The target is a fluoroacetyl-CoA-specific thioesterase-like domain-containing protein from a Chloroflexota bacterium.

Target sequence: MIGLMEITSHRSVERLLPEGHTTVGYEVHVRHLAPTAPGATIEVTTRLTEVKGNKLYFDVECREGDKLLGSGIHKRAIVPADF

Starting nanobody, numbered sequentially along the chain: DVQLVESGGGLVNPGGSLRLSCAASGRSSVRLMEGWFRQAPGKEREFVVAISLFGKTFDAVSLEGRFTISRDNAKNTVYLQINSLRPEDTAVYYCASSNTIVVRGGRPGVRIDYWGQGTLVTVSS

All structures and binding changes are computational predictions, not measurements.

## Candidate 1: N99T

N99T probably leaves the binder holding the target less tightly. In CDR3, N99 pairs backbone to backbone with target strand residue L48 and also hydrogen-bonds to that backbone through its side chain. The variant has no reliable pose. Threonine, shorter and branched, may be unable to reproduce the side-chain bond.

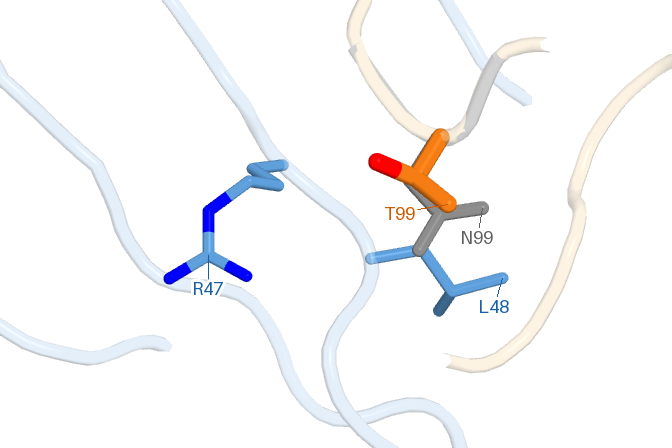
N99T beside target R47 and L48, with the old side chain gray, the new one orange and target residues blue. Throughout, dashed lines are the polar contacts of just the one model drawn; only those that persist from model to model count as bonds in the text.

## Candidate 2: L32N

The L32N variant is predicted to bind much more weakly than the incumbent. L32, in CDR1, rests against target L16 and L48, bridging helix and strand. With asparagine the model finds no dependable placement, suggesting that a small polar group is a poor partner for these leucines.

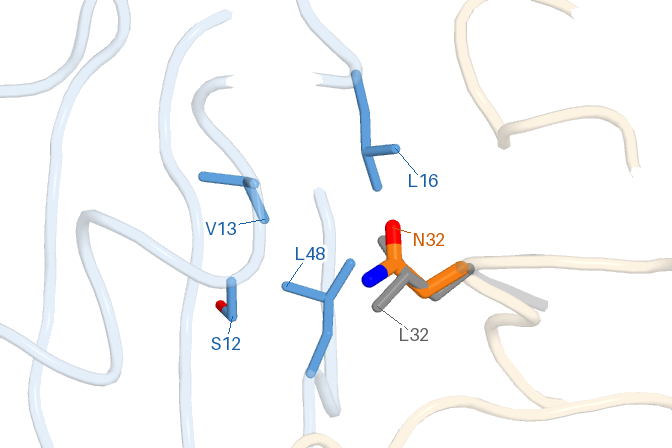
L32N with target S12, V13, L16 and L48.

## Candidate 3: S28N

Once S28N is introduced, predicted binding is essentially unchanged. Neither residue keeps a consistent target contact at this CDR1 position, which likely explains the indifference. The starting design remains the incumbent.

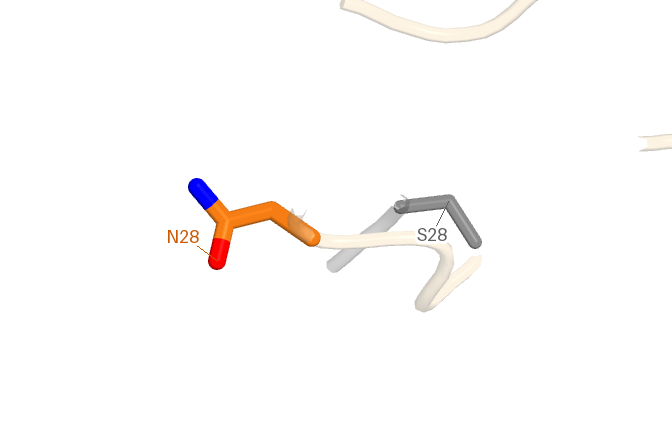
S28N, with the old binder laid onto the new pose and no target residue near enough to draw.

## Candidate 4: F54V and I101Y

Versus the incumbent, the F54V and I101Y variant is expected to bind about equally well. In CDR2, F54 contacts target L16, L17, P18, L56 and I78; valine retains only L17 and P18, while binder L53 picks up L16. In CDR3, Y101 keeps isoleucine's contact with target S12 and backbone bond to T46, and extends along the helix to T8 and R11. Gains and losses may cancel. Neither edit is kept.

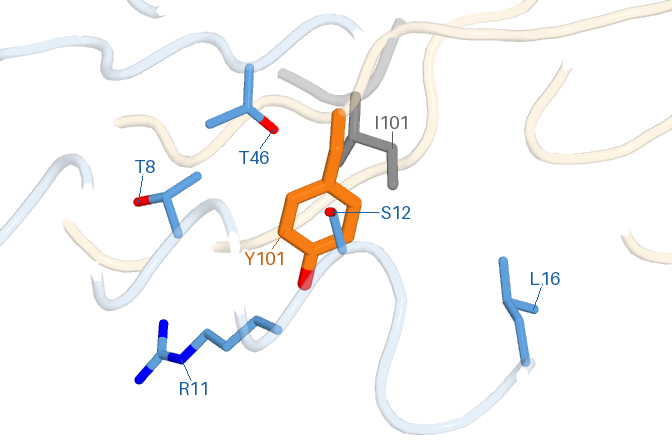
I101Y with target T8, R11, S12, L16 and T46.

## Candidate 5: N99G and V102R

Together, N99G and V102R probably leave the binder far more loosely bound. No convincing pose emerges. Glycine removes the side chain that bonds to target L48 and may loosen CDR3, while arginine replaces a compact valine lying against target E43. Their effects cannot be separated.

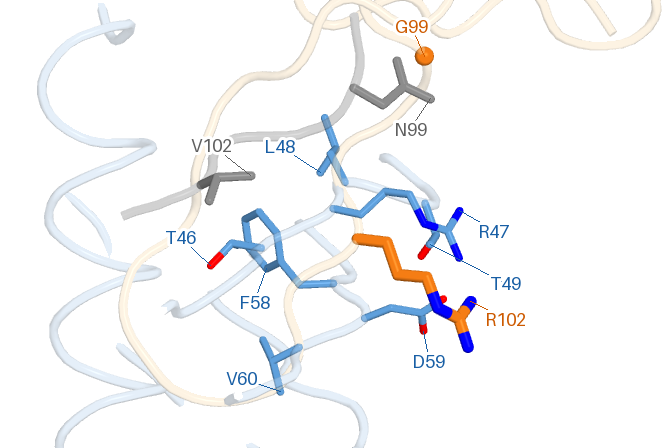
N99G and V102R laid onto the earlier design's pose, near target T46, R47, L48 and T49.

## Candidate 6: F54N

For the F54N variant, computed binding is much weaker than the incumbent's, and its placement is uncertain. The F54 ring covers a nonpolar target patch that includes L17, P18 and I78. Valine was accommodated here alongside I101Y, so lost hydrophobic character is a likelier cause than lost size alone.

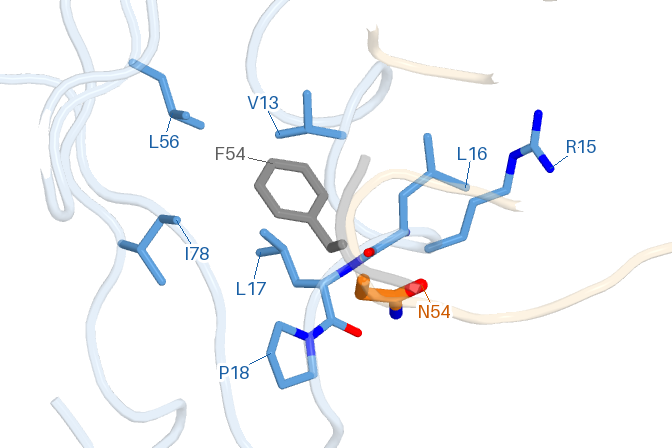
F54N with target L16, L17, P18, L56 and I78.

## Candidate 7: I101T

With I101T in place, the binder is predicted to be neither tighter nor weaker. Threonine preserves the contact with target S12 and the backbone bond to T46, and binder L32 gains target V13. Both side chains are β-branched and suit a strand, which may make them interchangeable here. The incumbent stays.

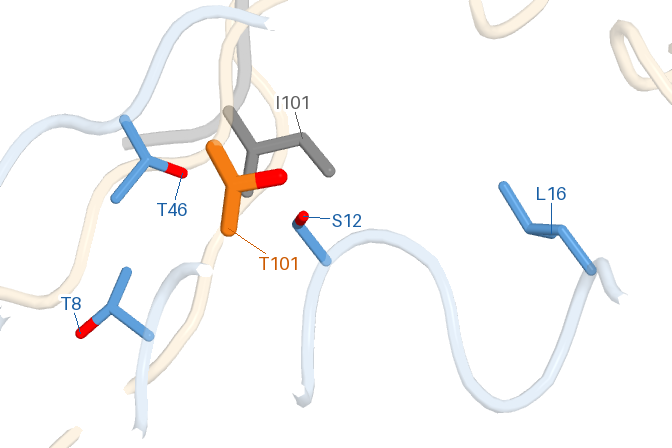
I101T with target T8, S12, L16 and T46.

## Candidate 8: G105V

Against the incumbent, G105V binds worse in the model. G105, in CDR3, forms a backbone hydrogen bond with target loop residue I42. Valine loses it and only grazes target T41 and I42. Glycine's flexibility may permit the bond, and the new side chain offers little in return.

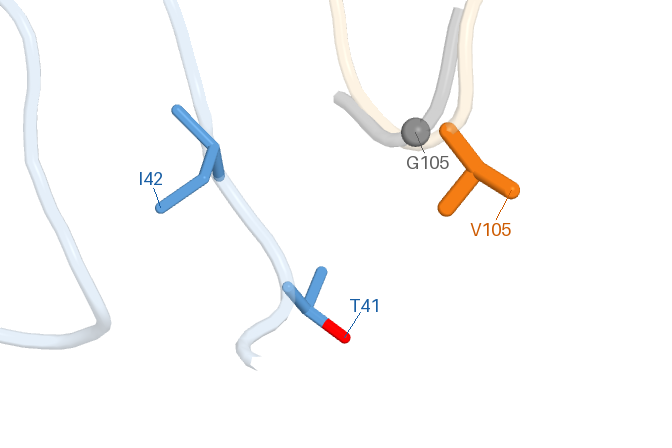
G105V with target T41 and I42.

## Candidate 9: S52D

S52D probably weakens the binder's hold greatly. In CDR2, S52 sits against target L16, at the end of the helix, and hydrogen-bonds to its backbone. The variant cannot be positioned with confidence. A larger, charged group plausibly fits poorly between the binder and this leucine.

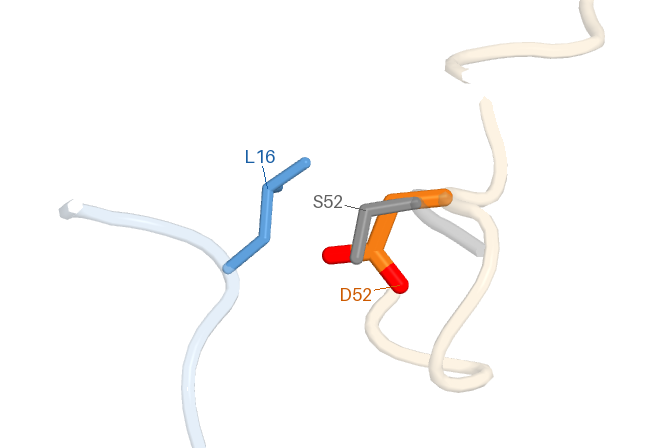
S52D with target L16.

## Candidate 10: V30Q and F54S

The variant carrying V30Q and F54S is expected to bind far less strongly than the incumbent. V30, in CDR1, lies against target strand residues L48, E50 and V51, while F54 covers the patch around target P18. Both become polar, and no reliable pose remains. This agrees with F54N but does not reveal the effect of V30Q itself.

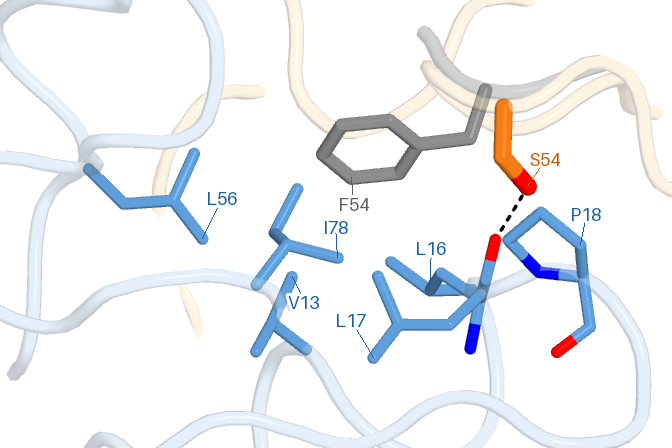
F54S with target L16, L17, P18, L56 and I78.

## Candidate 11: V30S and L32Y

Once V30S and L32Y are introduced, the binder becomes much weaker in the prediction, with no settled pose. Both original residues contact target L48. Serine removes nonpolar surface there, while tyrosine adds bulk between helix and strand. Either edit, or their combination, could be responsible.

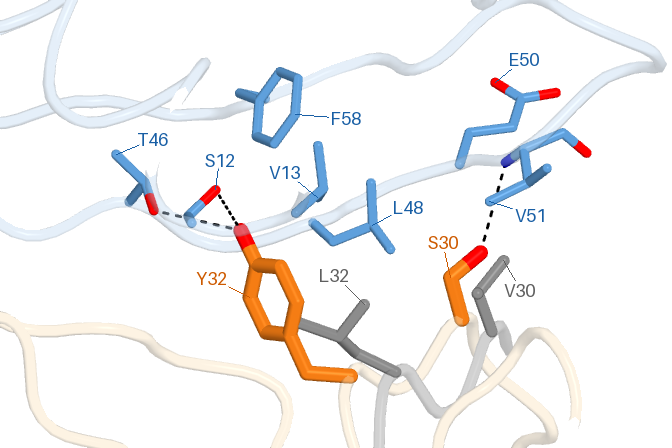
V30S and L32Y with target S12, V13, L48, E50 and V51.

## Candidate 12: I101Y and P108F

Versus the incumbent, the I101Y and P108F variant is predicted to bind better. Y101 again adds target T8 and R11 while retaining S12 and the backbone bond to T46. At CDR3 position 108, proline's contact with target R15 gives way to phenylalanine's with R11. Binder L32 gains target V13, although binder G105 loses its bond to I42. The rings may help by covering the helix, including the long R11 side chain, but neither edit is tested alone. Both carry forward in the new incumbent.

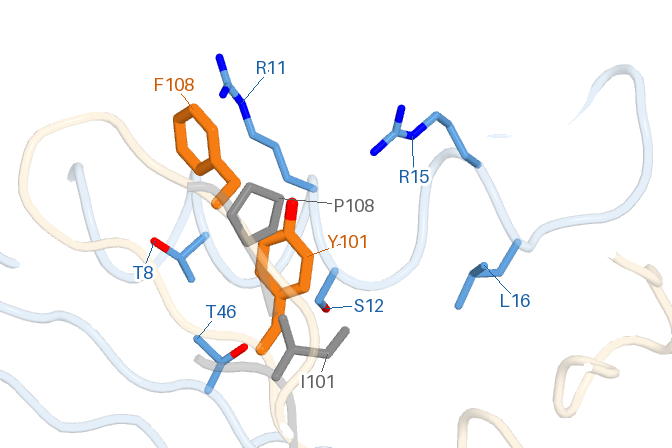
I101Y and P108F with target T8, R11, S12, R15 and T46.

## Candidate 13: S52N and N99S

S52N with N99S probably leaves the binder attached much less tightly. N52 keeps serine's interactions with target L16. S99 retains backbone pairing with target L48 but loses the side-chain bond to it, along with the hydrogen bond and packing that N99 makes with target R47 in this incumbent. Binder L32, F54 and K56 also lose target V13, L56 and L16, respectively. The losses at position 99 echo N99T, though S52N may contribute.

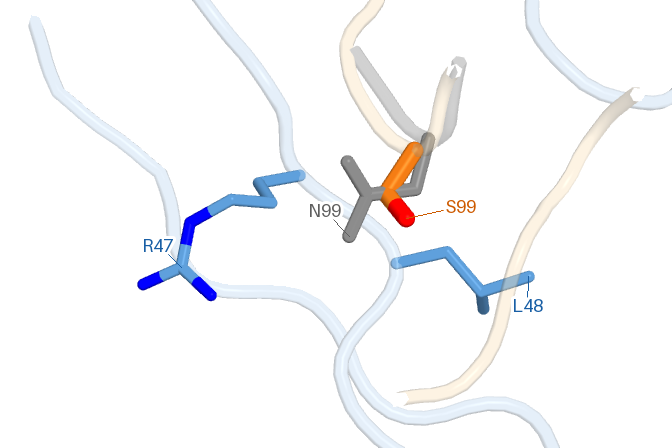
N99S with target R47 and L48.

## Candidate 14: S28T

The S28T variant is computed to bind about as strongly as the incumbent. Like serine and asparagine, threonine makes no lasting target contact here, so its extra methyl group apparently has nothing to engage. The edit is not kept.

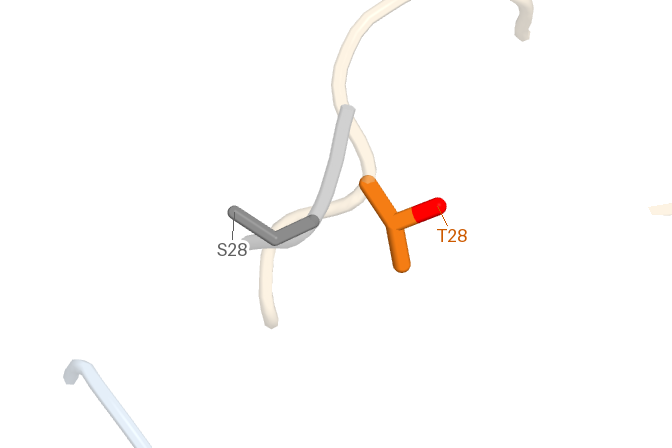
S28T, with no target residue near enough to draw.

## Candidate 15: L32Y

Once L32Y is introduced, the binder becomes tighter in the model. Tyrosine keeps target L16 and L48, trades V13 for S12, and hydrogen-bonds to the S12 backbone. A nonpolar ring with a polar tip appears to suit this site, outweighing the loss of binder S52's bond to target L16, V30's contact with V51 and F54's with L56. Candidate 11's result may therefore reflect V30S or the different CDR3 background. L32Y joins the incumbent.

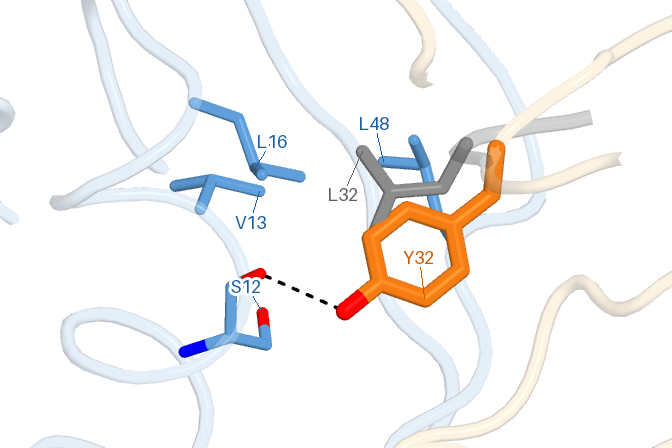
L32Y with target S12, V13, L16 and L48.

## Candidate 16: Y101I and F108I

Relative to the incumbent, the Y101I and F108I variant is expected to bind far worse. It removes the rings lying against target T8, R11 and S12, and yields no trustworthy pose. Isoleucine at 101 was tolerated in the starting design, so the cause may be F108I or the joint loss of both rings.

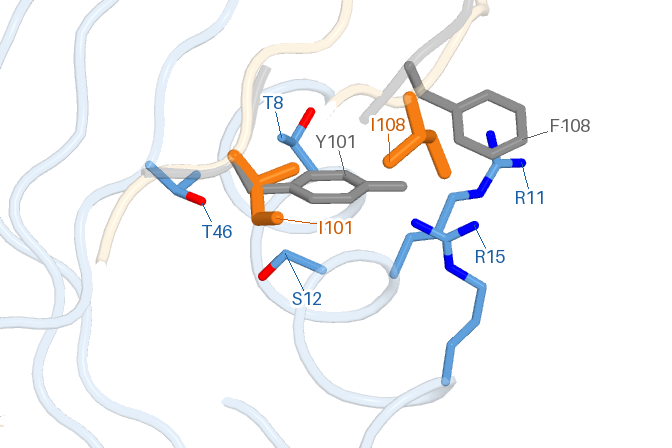
Y101I and F108I with target T8, R11, S12, R15 and T46.

## Candidate 17: V103Y

V103Y probably leaves the binder gripping the target more tightly. This CDR3 position keeps its backbone bond to target V44, while its side-chain contact moves from T8 to L4, near the start of the helix. Binder F108 additionally reaches target I7 and T8. Broader coverage of the helix with intact strand pairing likely explains the gain, and the edit is carried forward.

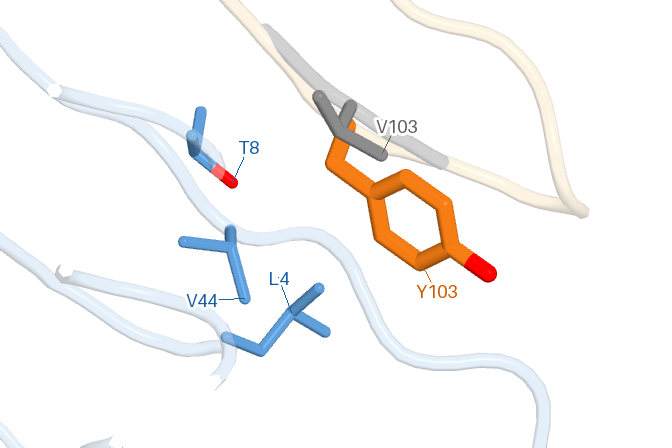
V103Y with target L4, T8 and V44.

## Candidate 18: R104K and G105L

For the R104K and G105L variant, predicted binding roughly matches the incumbent's. K104 keeps arginine's contact with target E43 and adds a salt bridge, while L105 rests on target T41, which glycine only brushes. The contacts do not explain the lack of gain. Unlike in candidate 8, glycine has no bond to target I42 left to lose, which may make replacement harmless. Neither edit is kept.

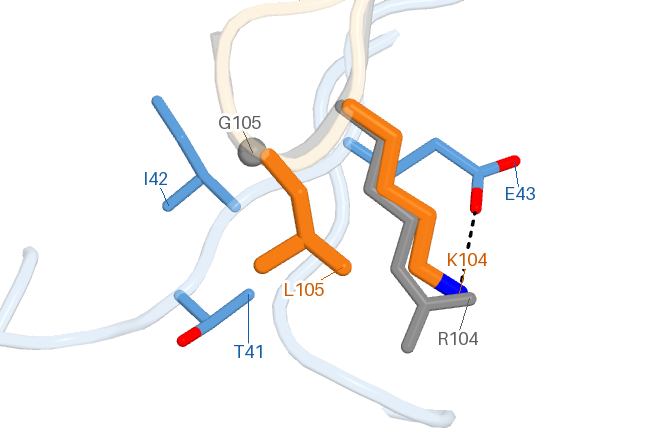
R104K and G105L with target T41, I42 and E43.

## What the predictions favor

The best design is candidate 17, which carries L32Y, I101Y, V103Y and P108F. It has a confidently modelled interface and is predicted to bind far better than the starting design.

Final sequence: DVQLVESGGGLVNPGGSLRLSCAASGRSSVRYMEGWFRQAPGKEREFVVAISLFGKTFDAVSLEGRFTISRDNAKNTVYLQINSLRPEDTAVYYCASSNTYVYRGGRFGVRIDYWGQGTLVTVSS

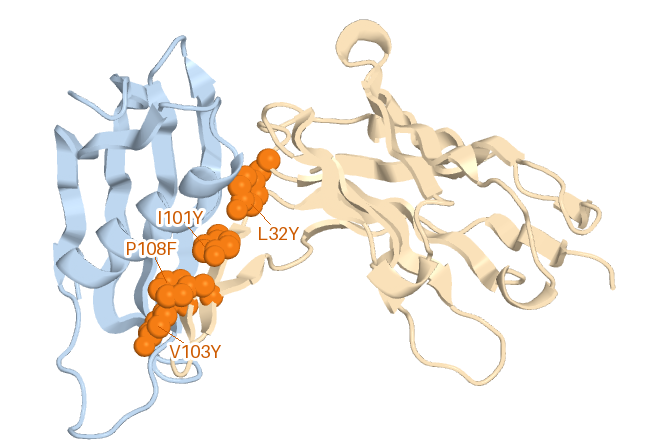
The final complex, with the target pale blue, the binder pale orange and side chains that differ from the start as orange spheres.

The predictions favor a CDR3 that pairs with the target's strand, binder positions 99, 101 and 103 meeting the backbones of target L48, T46 and V44. Asparagine is preferred at 99, where its side chain also bonds to the target. Aromatic residues at 101, 103 and 108 cover the target helix from L4 to S12, though only Y103's benefit is isolated. Nearby, binder R111 forms a salt bridge with target E43.

Around target L16 and L48, the model favors tyrosine at binder position 32, with valine retained at 30 and a small, neutral serine at 52. Position 54 calls for a hydrophobic side chain against target L17, P18 and I78.

The changes to avoid are small polar residues at 32 or 54, aspartate at 52, replacement of N99, removal of the rings at 101 and 108 together, and valine at 105 while glycine there bonds to target I42. Polar residues at 30 are suspect, but are only tested alongside other edits. The edits at 28 and the added contacts at 104 and 105 bring no clear predicted gain.